User: The target is a barstar (barnase inhibitor) domain-containing protein from Comamonadaceae.

Target sequence: MSYYTRLELSWDDGDYAAGDMTPEAVLLAARPFVVASDWGVEDVLSDLRESAEGNGLDRQGYNRIVAFDLIELIATVSRAYPDVTFYARGVGEEYFDTWARHFRGGAVLWEFGPFDPD

Starting nanobody, numbered sequentially along the chain: QVQLVESGGALVQPGGSLRLSCAASGFTVSTYAMRWYRQAPGKEREWVAGMSNSGSFRSYEDSVKGRFTISRDDARNTVYLQMNSLKPEDTAVYYCNVKIDGNYWGQGTQVTVSS

Modelled complex:
Amino acid sequence: MSYYTRLELSWDDGDYAAGDMTPEAVLLAARPFVVASDWGVEDVLSDLRESAEGNGLDRQGYNRIVAFDLIELIATVSRAYPDVTFYARGVGEEYFDTWARHFRGGAVLWEFGPFDPD
Amino acid sequence: QVQLVESGGALVQPGGSLRLSCAASGFTVSTYAMRWYRQAPGKEREWVAGMSNSGSFRSYEDSVKGRFTISRDDARNTVYLQMNSLKPEDTAVYYCNVKIDGNYWGQGTQVTVSS
Repeated sequence: MSYYTRLELSWDDGDYAAGDMTPEAVLLAARPFVVASDWGVEDVLSDLRESAEGNGLDRQGYNRIVAFDLIELIATVSRAYPDVTFYARGVGEEYFDTWARHFRGGAVLWEFGPFDPD
Repeated sequence: QVQLVESGGALVQPGGSLRLSCAASGFTVSTYAMRWYRQAPGKEREWVAGMSNSGSFRSYEDSVKGRFTISRDDARNTVYLQMNSLKPEDTAVYYCNVKIDGNYWGQGTQVTVSS
């Protein structure tokens, strides 16, 4: 029934002034996508705040929102802030469900996993 | 304007193959994740397959894994679903989906697997 994925999210805002890229900015960009996905908005945005605040791997994580969905969510955030490089790292309950992505402008610059167990 | 048009649905015998196409316009298919869904009579729409925007991560529902393959032709702005070893339980209307500022769906294409 349940399946939890933990997500750590960070960024390099290079040319942005200090403080321009914040967890609140991440949530702002994500909210329309979360609504469109028919996910529990309050729960998902709370999880995403923890991810963006550097606490995502220390929490229980996202229930029933898996690697494919989280990758799409962060790509969406990345499209909203095209001059920011985002770093996402995910860990699901299964050992092969470990992954990472680097995003800029929604495009994947670098990727690792998740792996097919079969 | 975002538009998805599915095609390739047909009547086939069990064990047969079909390739479904989803022609997209109003956006570039490599910008967003693309998904296939299906809906059998009297059932809820169910997810079948998905492909990430980079194209490198493809995911499948357990019942179609190993039989169905999602793919993409960026030059034609088209997504495909190759369906092999078809079974009667694969009978459904198949829909292509993209999530941008909301969900967009095509009209669907009917696949019927029957002897």

Every structure and binding effect discussed here is a computational prediction rather than a measurement.

I only have budget for mutants predicted to improve binding. Does M to I at position 51 of the nanobody qualify?

Advisor: It qualifies; predicted binding goes up, and this mutant becomes the running best. In CDR2, methionine and isoleucine both only graze the target's F68, so the contacts don't explain the gain. The stiffer, branched side chain may help steady the loop.

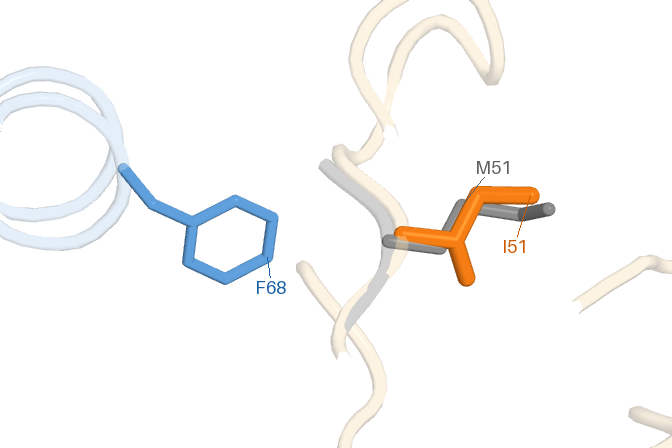
M to I at position 51 beside the target's F68, with the old side chain gray, the new one orange and target residues blue. Dashes in these pictures mark polar contacts in a single prediction; the text follows the consensus of the predictions, so the two can differ.

User: Are F to L at position 57 and S to R at position 59, together, predicted to improve on the running best?

Advisor: Yes, a predicted improvement, and both CDR2 mutations carry forward. F57 lies against the target's A67, F68, I71 and P114, while the smaller leucine keeps only F68 and P114. Position 59 rests on F68 as either serine or arginine. Leucine may fit this hydrophobic patch more comfortably, or arginine's long stem may cover the ring better, but neither mutation can be credited alone.

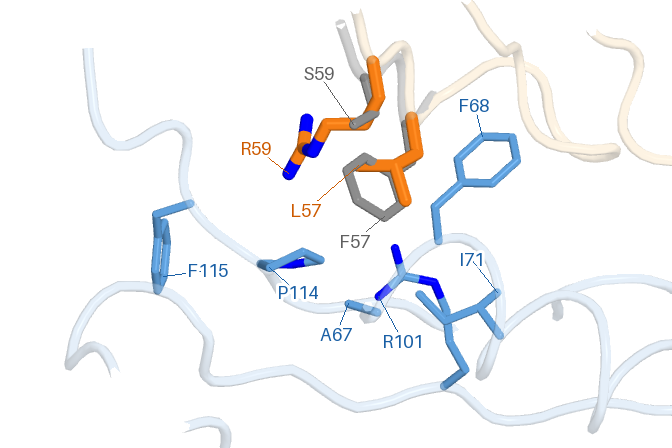
F to L at position 57 and S to R at position 59, with target residues including F68, I71 and P114.

User: Report the expected binding outcome of A to L at position 33 with S to R at position 56, relative to the running best.

Advisor: Likely severely impaired. In the running best, A33 of CDR1 nestles against the target's F68 and E72, and S56 of CDR2 hydrogen-bonds to its E111. The mutant cannot be placed reliably on the target, so its contacts are unknown. Both mutations replace a small side chain with a large one, and either could cause crowding.

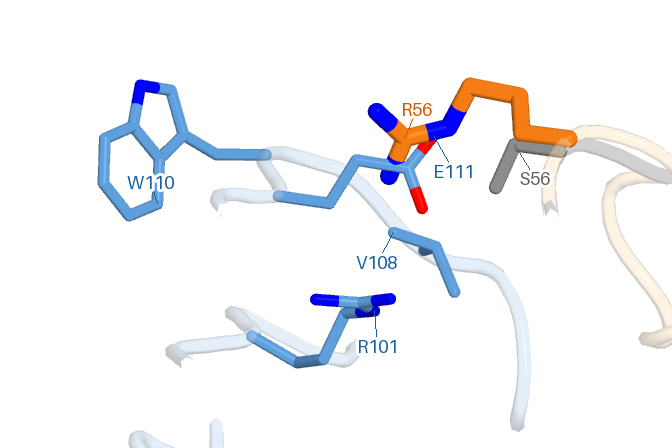
S to R at position 56, laid onto the earlier design's pose, near the target's R101, V108, W110 and E111.

User: What is the expected affinity change for S to T at position 54?

Advisor: A large predicted decrease. This CDR2 residue sits against the target's V108 both before and after, so the contacts offer no clear cause. Threonine keeps the hydroxyl but adds a methyl branch, which may be awkward in a tight turn.

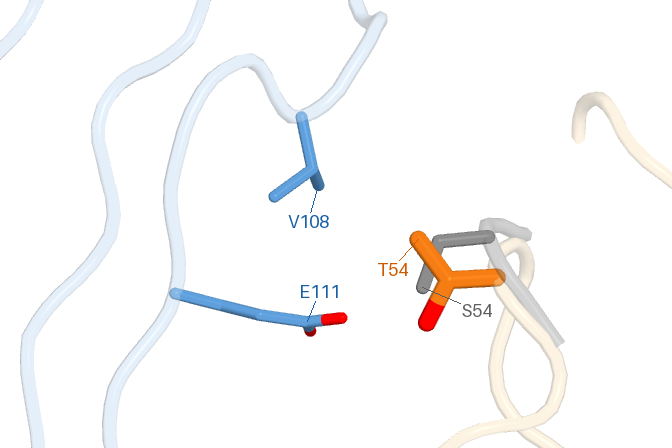
S to T at position 54, with the target's V108 and E111.

User: My budget covers only predicted gains in binding. Does Y to N at position 32 qualify?

Advisor: It doesn't; predicted binding falls sharply. Y32 in CDR1 lies against the target's R79. Asparagine forms a hydrogen bond to that arginine instead, and the binder's S52 gains contact with the target's F68. An aromatic ring offers arginine a broad surface, which an exposed hydrogen bond probably cannot replace.

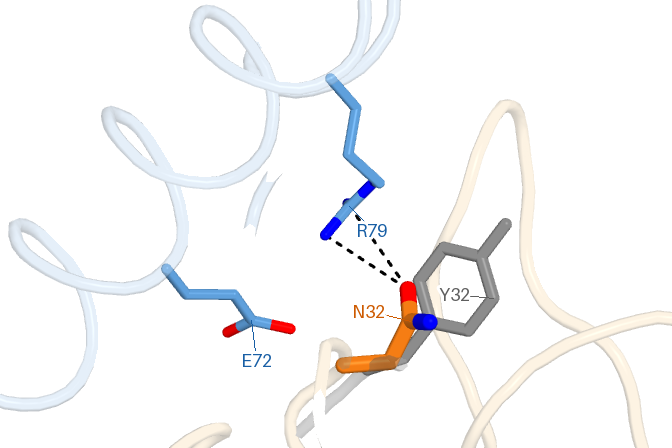
Y to N at position 32, with the target's E72 and R79.

User: Is the mutant with K to I at position 99 predicted to bind the target better than the running best?

Advisor: Yes, it is a predicted improvement and becomes the running best. K99 in CDR3 leans on the target's F33 and hydrogen-bonds to its S37. Isoleucine gives up that bond but keeps the F33 contact. A hydrophobic side chain plausibly suits the ring better, and it avoids the cost of partly burying a charge.

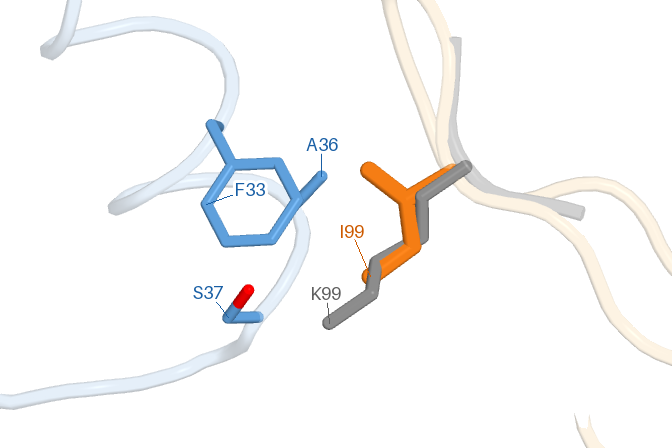
K to I at position 99, with the target's F33, A36 and S37.

User: Report the expected binding outcome of Y to K at position 32.

Advisor: Likely far weaker than the running best. The tyrosine that rests on the target's R79 is gone, and no dependable binding pose emerges. Lysine would bring a positive charge near that arginine, but since neutral asparagine also fares badly, losing the ring may be the shared problem.

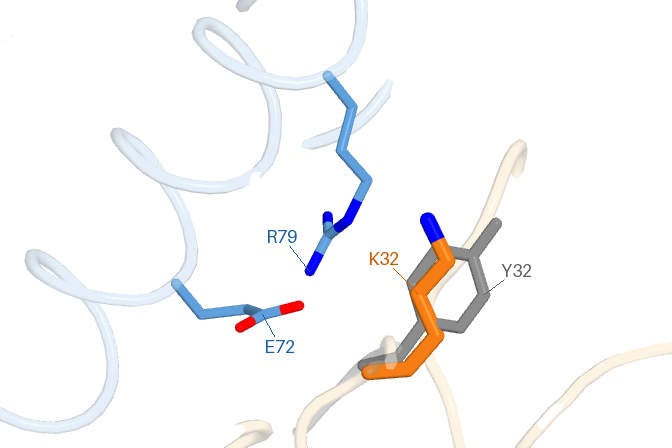
Y to K at position 32, laid onto the earlier design's pose, with the target's E72 and R79.

User: What is the expected affinity change for T to Q at position 31 combined with G to V at position 50?

Advisor: A steep predicted decrease. T31 in CDR1 hydrogen-bonds through its backbone to the target's R79, and G50 in CDR2 just brushes its F68. The mutant's placement is too uncertain to read new contacts. A backbone bond needs no particular side chain, so valine's added bulk is a natural suspect, though this pair cannot separate the two effects.

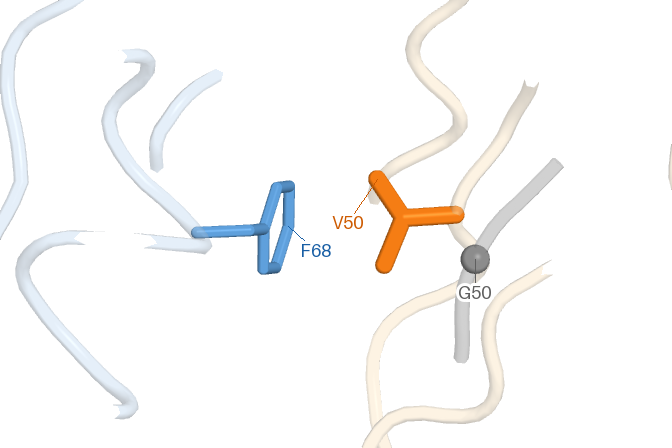
G to V at position 50, beside the target's F68.

User: I can only afford mutants predicted to bind better. Does G to A at position 50 with S to V at position 52 qualify?

Advisor: It doesn't; predicted binding drops a long way. Both CDR2 positions go from skimming the target's F68 to pressing against it. The binder's R35 gains a salt bridge with the target's E72 but loses its F68 contact, and the binder's A33 loses a backbone hydrogen bond to E72. The added bulk, from either mutation or both, seems to shift CDR1 out of its favored seat.

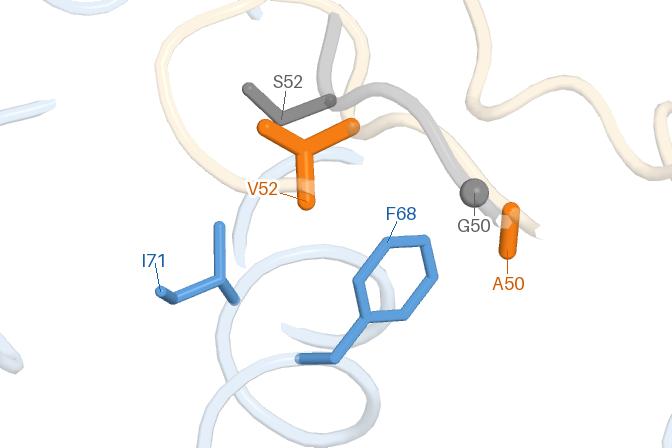
G to A at position 50 and S to V at position 52, with the target's F68 and I71.

User: Would R to H at position 59 with I to K at position 99 be a predicted improvement on the running best?

Advisor: No, the prediction is a big step backward. Histidine, like arginine, stays against the target's F68. Lysine keeps the contact with the target's F33, adds one with A36 and restores the hydrogen bond to S37. It also undoes the earlier favorable mutation, which probably explains some of the loss despite the extra contacts. Histidine's share is unknown.

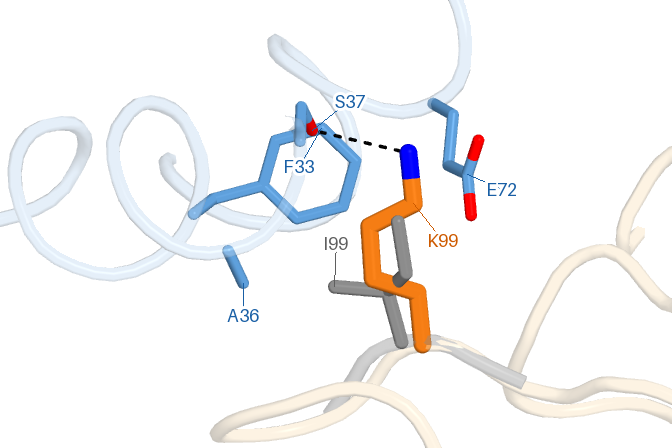
I to K at position 99, with the target's F33, A36, S37 and E72.

User: Report the expected binding outcome of N to L at position 103.

Advisor: Likely comparable to the running best, which stays as it is. N103 in CDR3 hydrogen-bonds to the backbone of the target's A36, whereas leucine makes only glancing contact there. The binder's R59 also comes away from the target's F68. Neither lost contact appears essential.

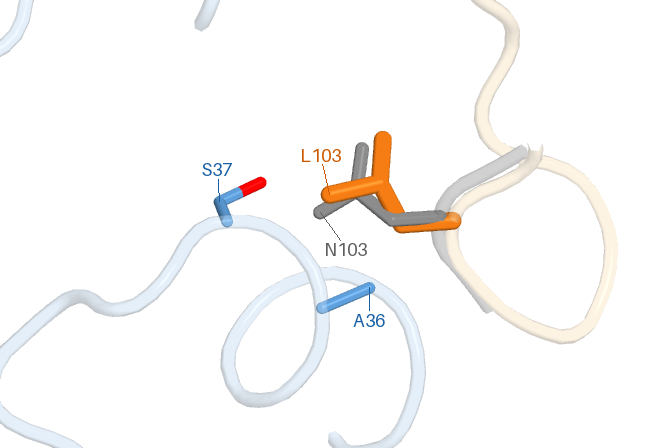
N to L at position 103, with the target's A36 and S37.

User: What is the expected affinity change for D to N at position 101?

Advisor: None to speak of is predicted, so the aspartate stays. Either residue at this CDR3 position scarcely reaches the target's P32. The negative charge has no evident partner on the target, which may be why removing it matters so little.

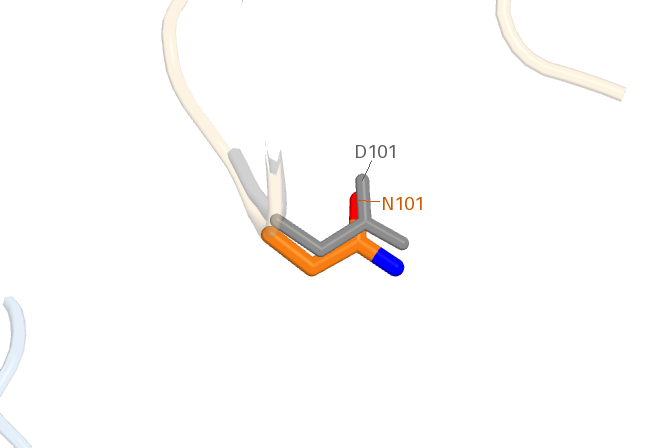
D to N at position 101, with no target residue close enough to be drawn.

User: My budget is still limited to predicted gains. Does S to L at position 56 qualify?

Advisor: It doesn't; predicted binding is flat. Serine's hydrogen bond to the target's E111 gives way to nonpolar contact with the same residue, and the binder's I99 picks up contact with the target's S37. These changes may roughly cancel. Position 56 apparently has room for leucine, so size there may not explain the earlier loss with the arginine-containing pair.

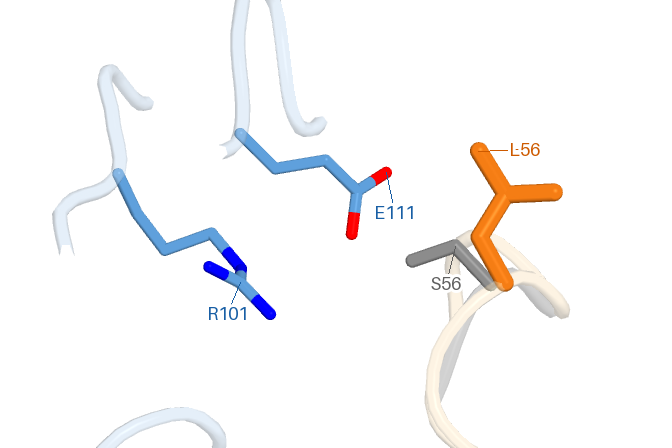
S to L at position 56, with the target's R101 and E111.

User: Is L to R at position 57 predicted to improve on the running best?

Advisor: No, it is predicted to be much worse. L57 sits against the target's F68 and P114, and with arginine the nanobody finds no convincing pose. This patch accommodates phenylalanine or leucine, so it probably needs a hydrophobic partner. The target's nearby R101 could also repel a positive charge.

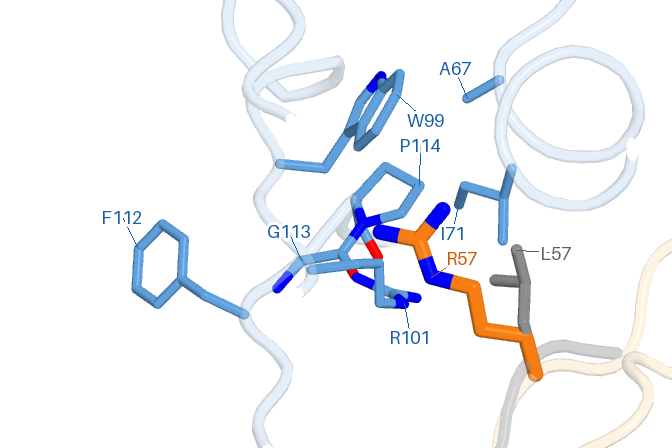
L to R at position 57, laid onto the earlier design's pose, near target residues including I71, W99, R101 and P114.

User: Report the expected binding outcome of R to M at position 35.

Advisor: Likely heavily impaired relative to the running best. R35 in CDR1 both lies along the target's F68 and forms a salt bridge with its D69. The methionine mutant has no trustworthy modelled pose. Methionine could mimic arginine's nonpolar stem but not its charge, suggesting that the salt bridge is an anchor.

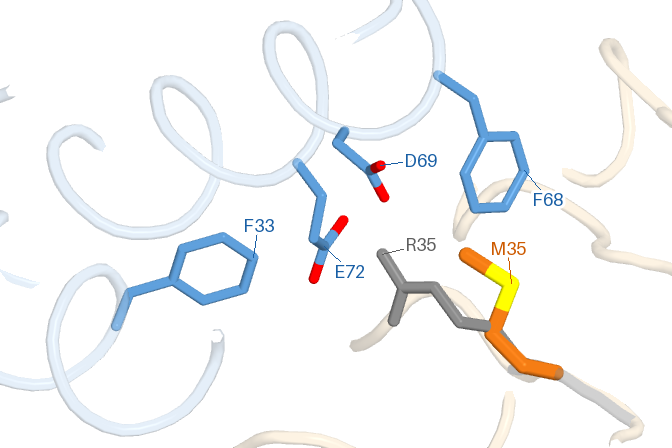
R to M at position 35, laid onto the earlier design's pose, with the target's F33, F68, D69 and E72.

User: What is the expected affinity change for G to I at position 50?

Advisor: A major predicted decrease. Glycine makes only faint contact with the target's F68, and isoleucine leaves the binding pose unresolved. This mutation stands alone, so the loss belongs to position 50. Together with the alanine and valine pairs, it suggests that glycine leaves space that F68 needs.

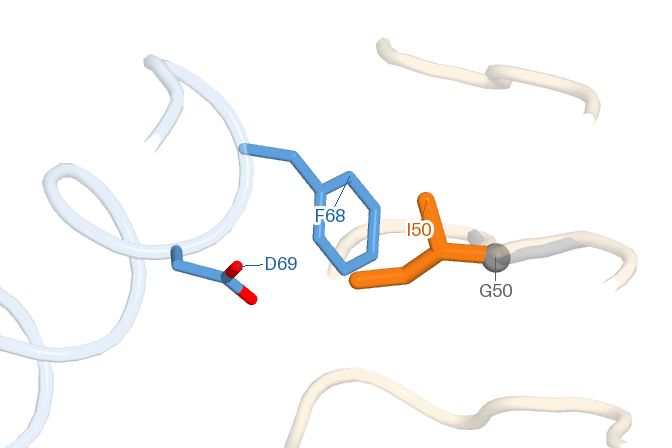
G to I at position 50, laid onto the earlier design's pose, with the target's F68 and D69.

User: Which design is best overall, and what does this target want from a binder?

Advisor: The best design carries M to I at position 51, F to L at position 57, S to R at position 59 and K to I at position 99. It is predicted to bind far better than the start, with a confidently modelled interface.

Final sequence: QVQLVESGGALVQPGGSLRLSCAASGFTVSTYAMRWYRQAPGKEREWVAGISNSGSLRRYEDSVKGRFTISRDDARNTVYLQMNSLKPEDTAVYYCNVIIDGNYWGQGTQVTVSS

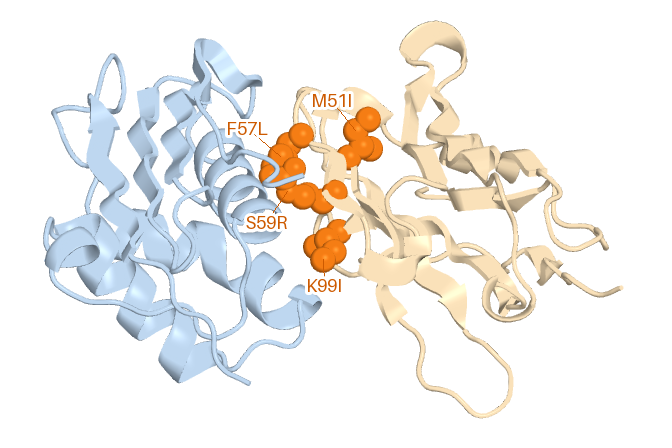
The whole final complex, with the target pale blue, the binder pale orange and side chains that differ from the start as orange spheres.

The predictions favor a binder built around the target's F68, which is flanked by the binder's A33, R35, L57 and R59. They favor arginine at binder position 35 to pair with the target's D69, tyrosine at 32 against its R79, and hydrophobic side chains at 57 and 99 for its P114 and F33. Isoleucine at 51 helps for less obvious reasons.

Around this core, the binder's T31, A33, N53 and S54 hydrogen-bond to the target's R79, E72, G106 and E111 respectively, and framework K65 forms a salt bridge with the target's D118. Binder positions 56, 101 and 103 each tolerate a substitution without predicted gain.

The predictions argue against losing the ring at 32 or the charge at 35, placing a positive charge at 57 or 99, branching at 54, and adding bulk at 50. Small residues also look safer at 33 and 52, though that evidence comes only from paired mutations.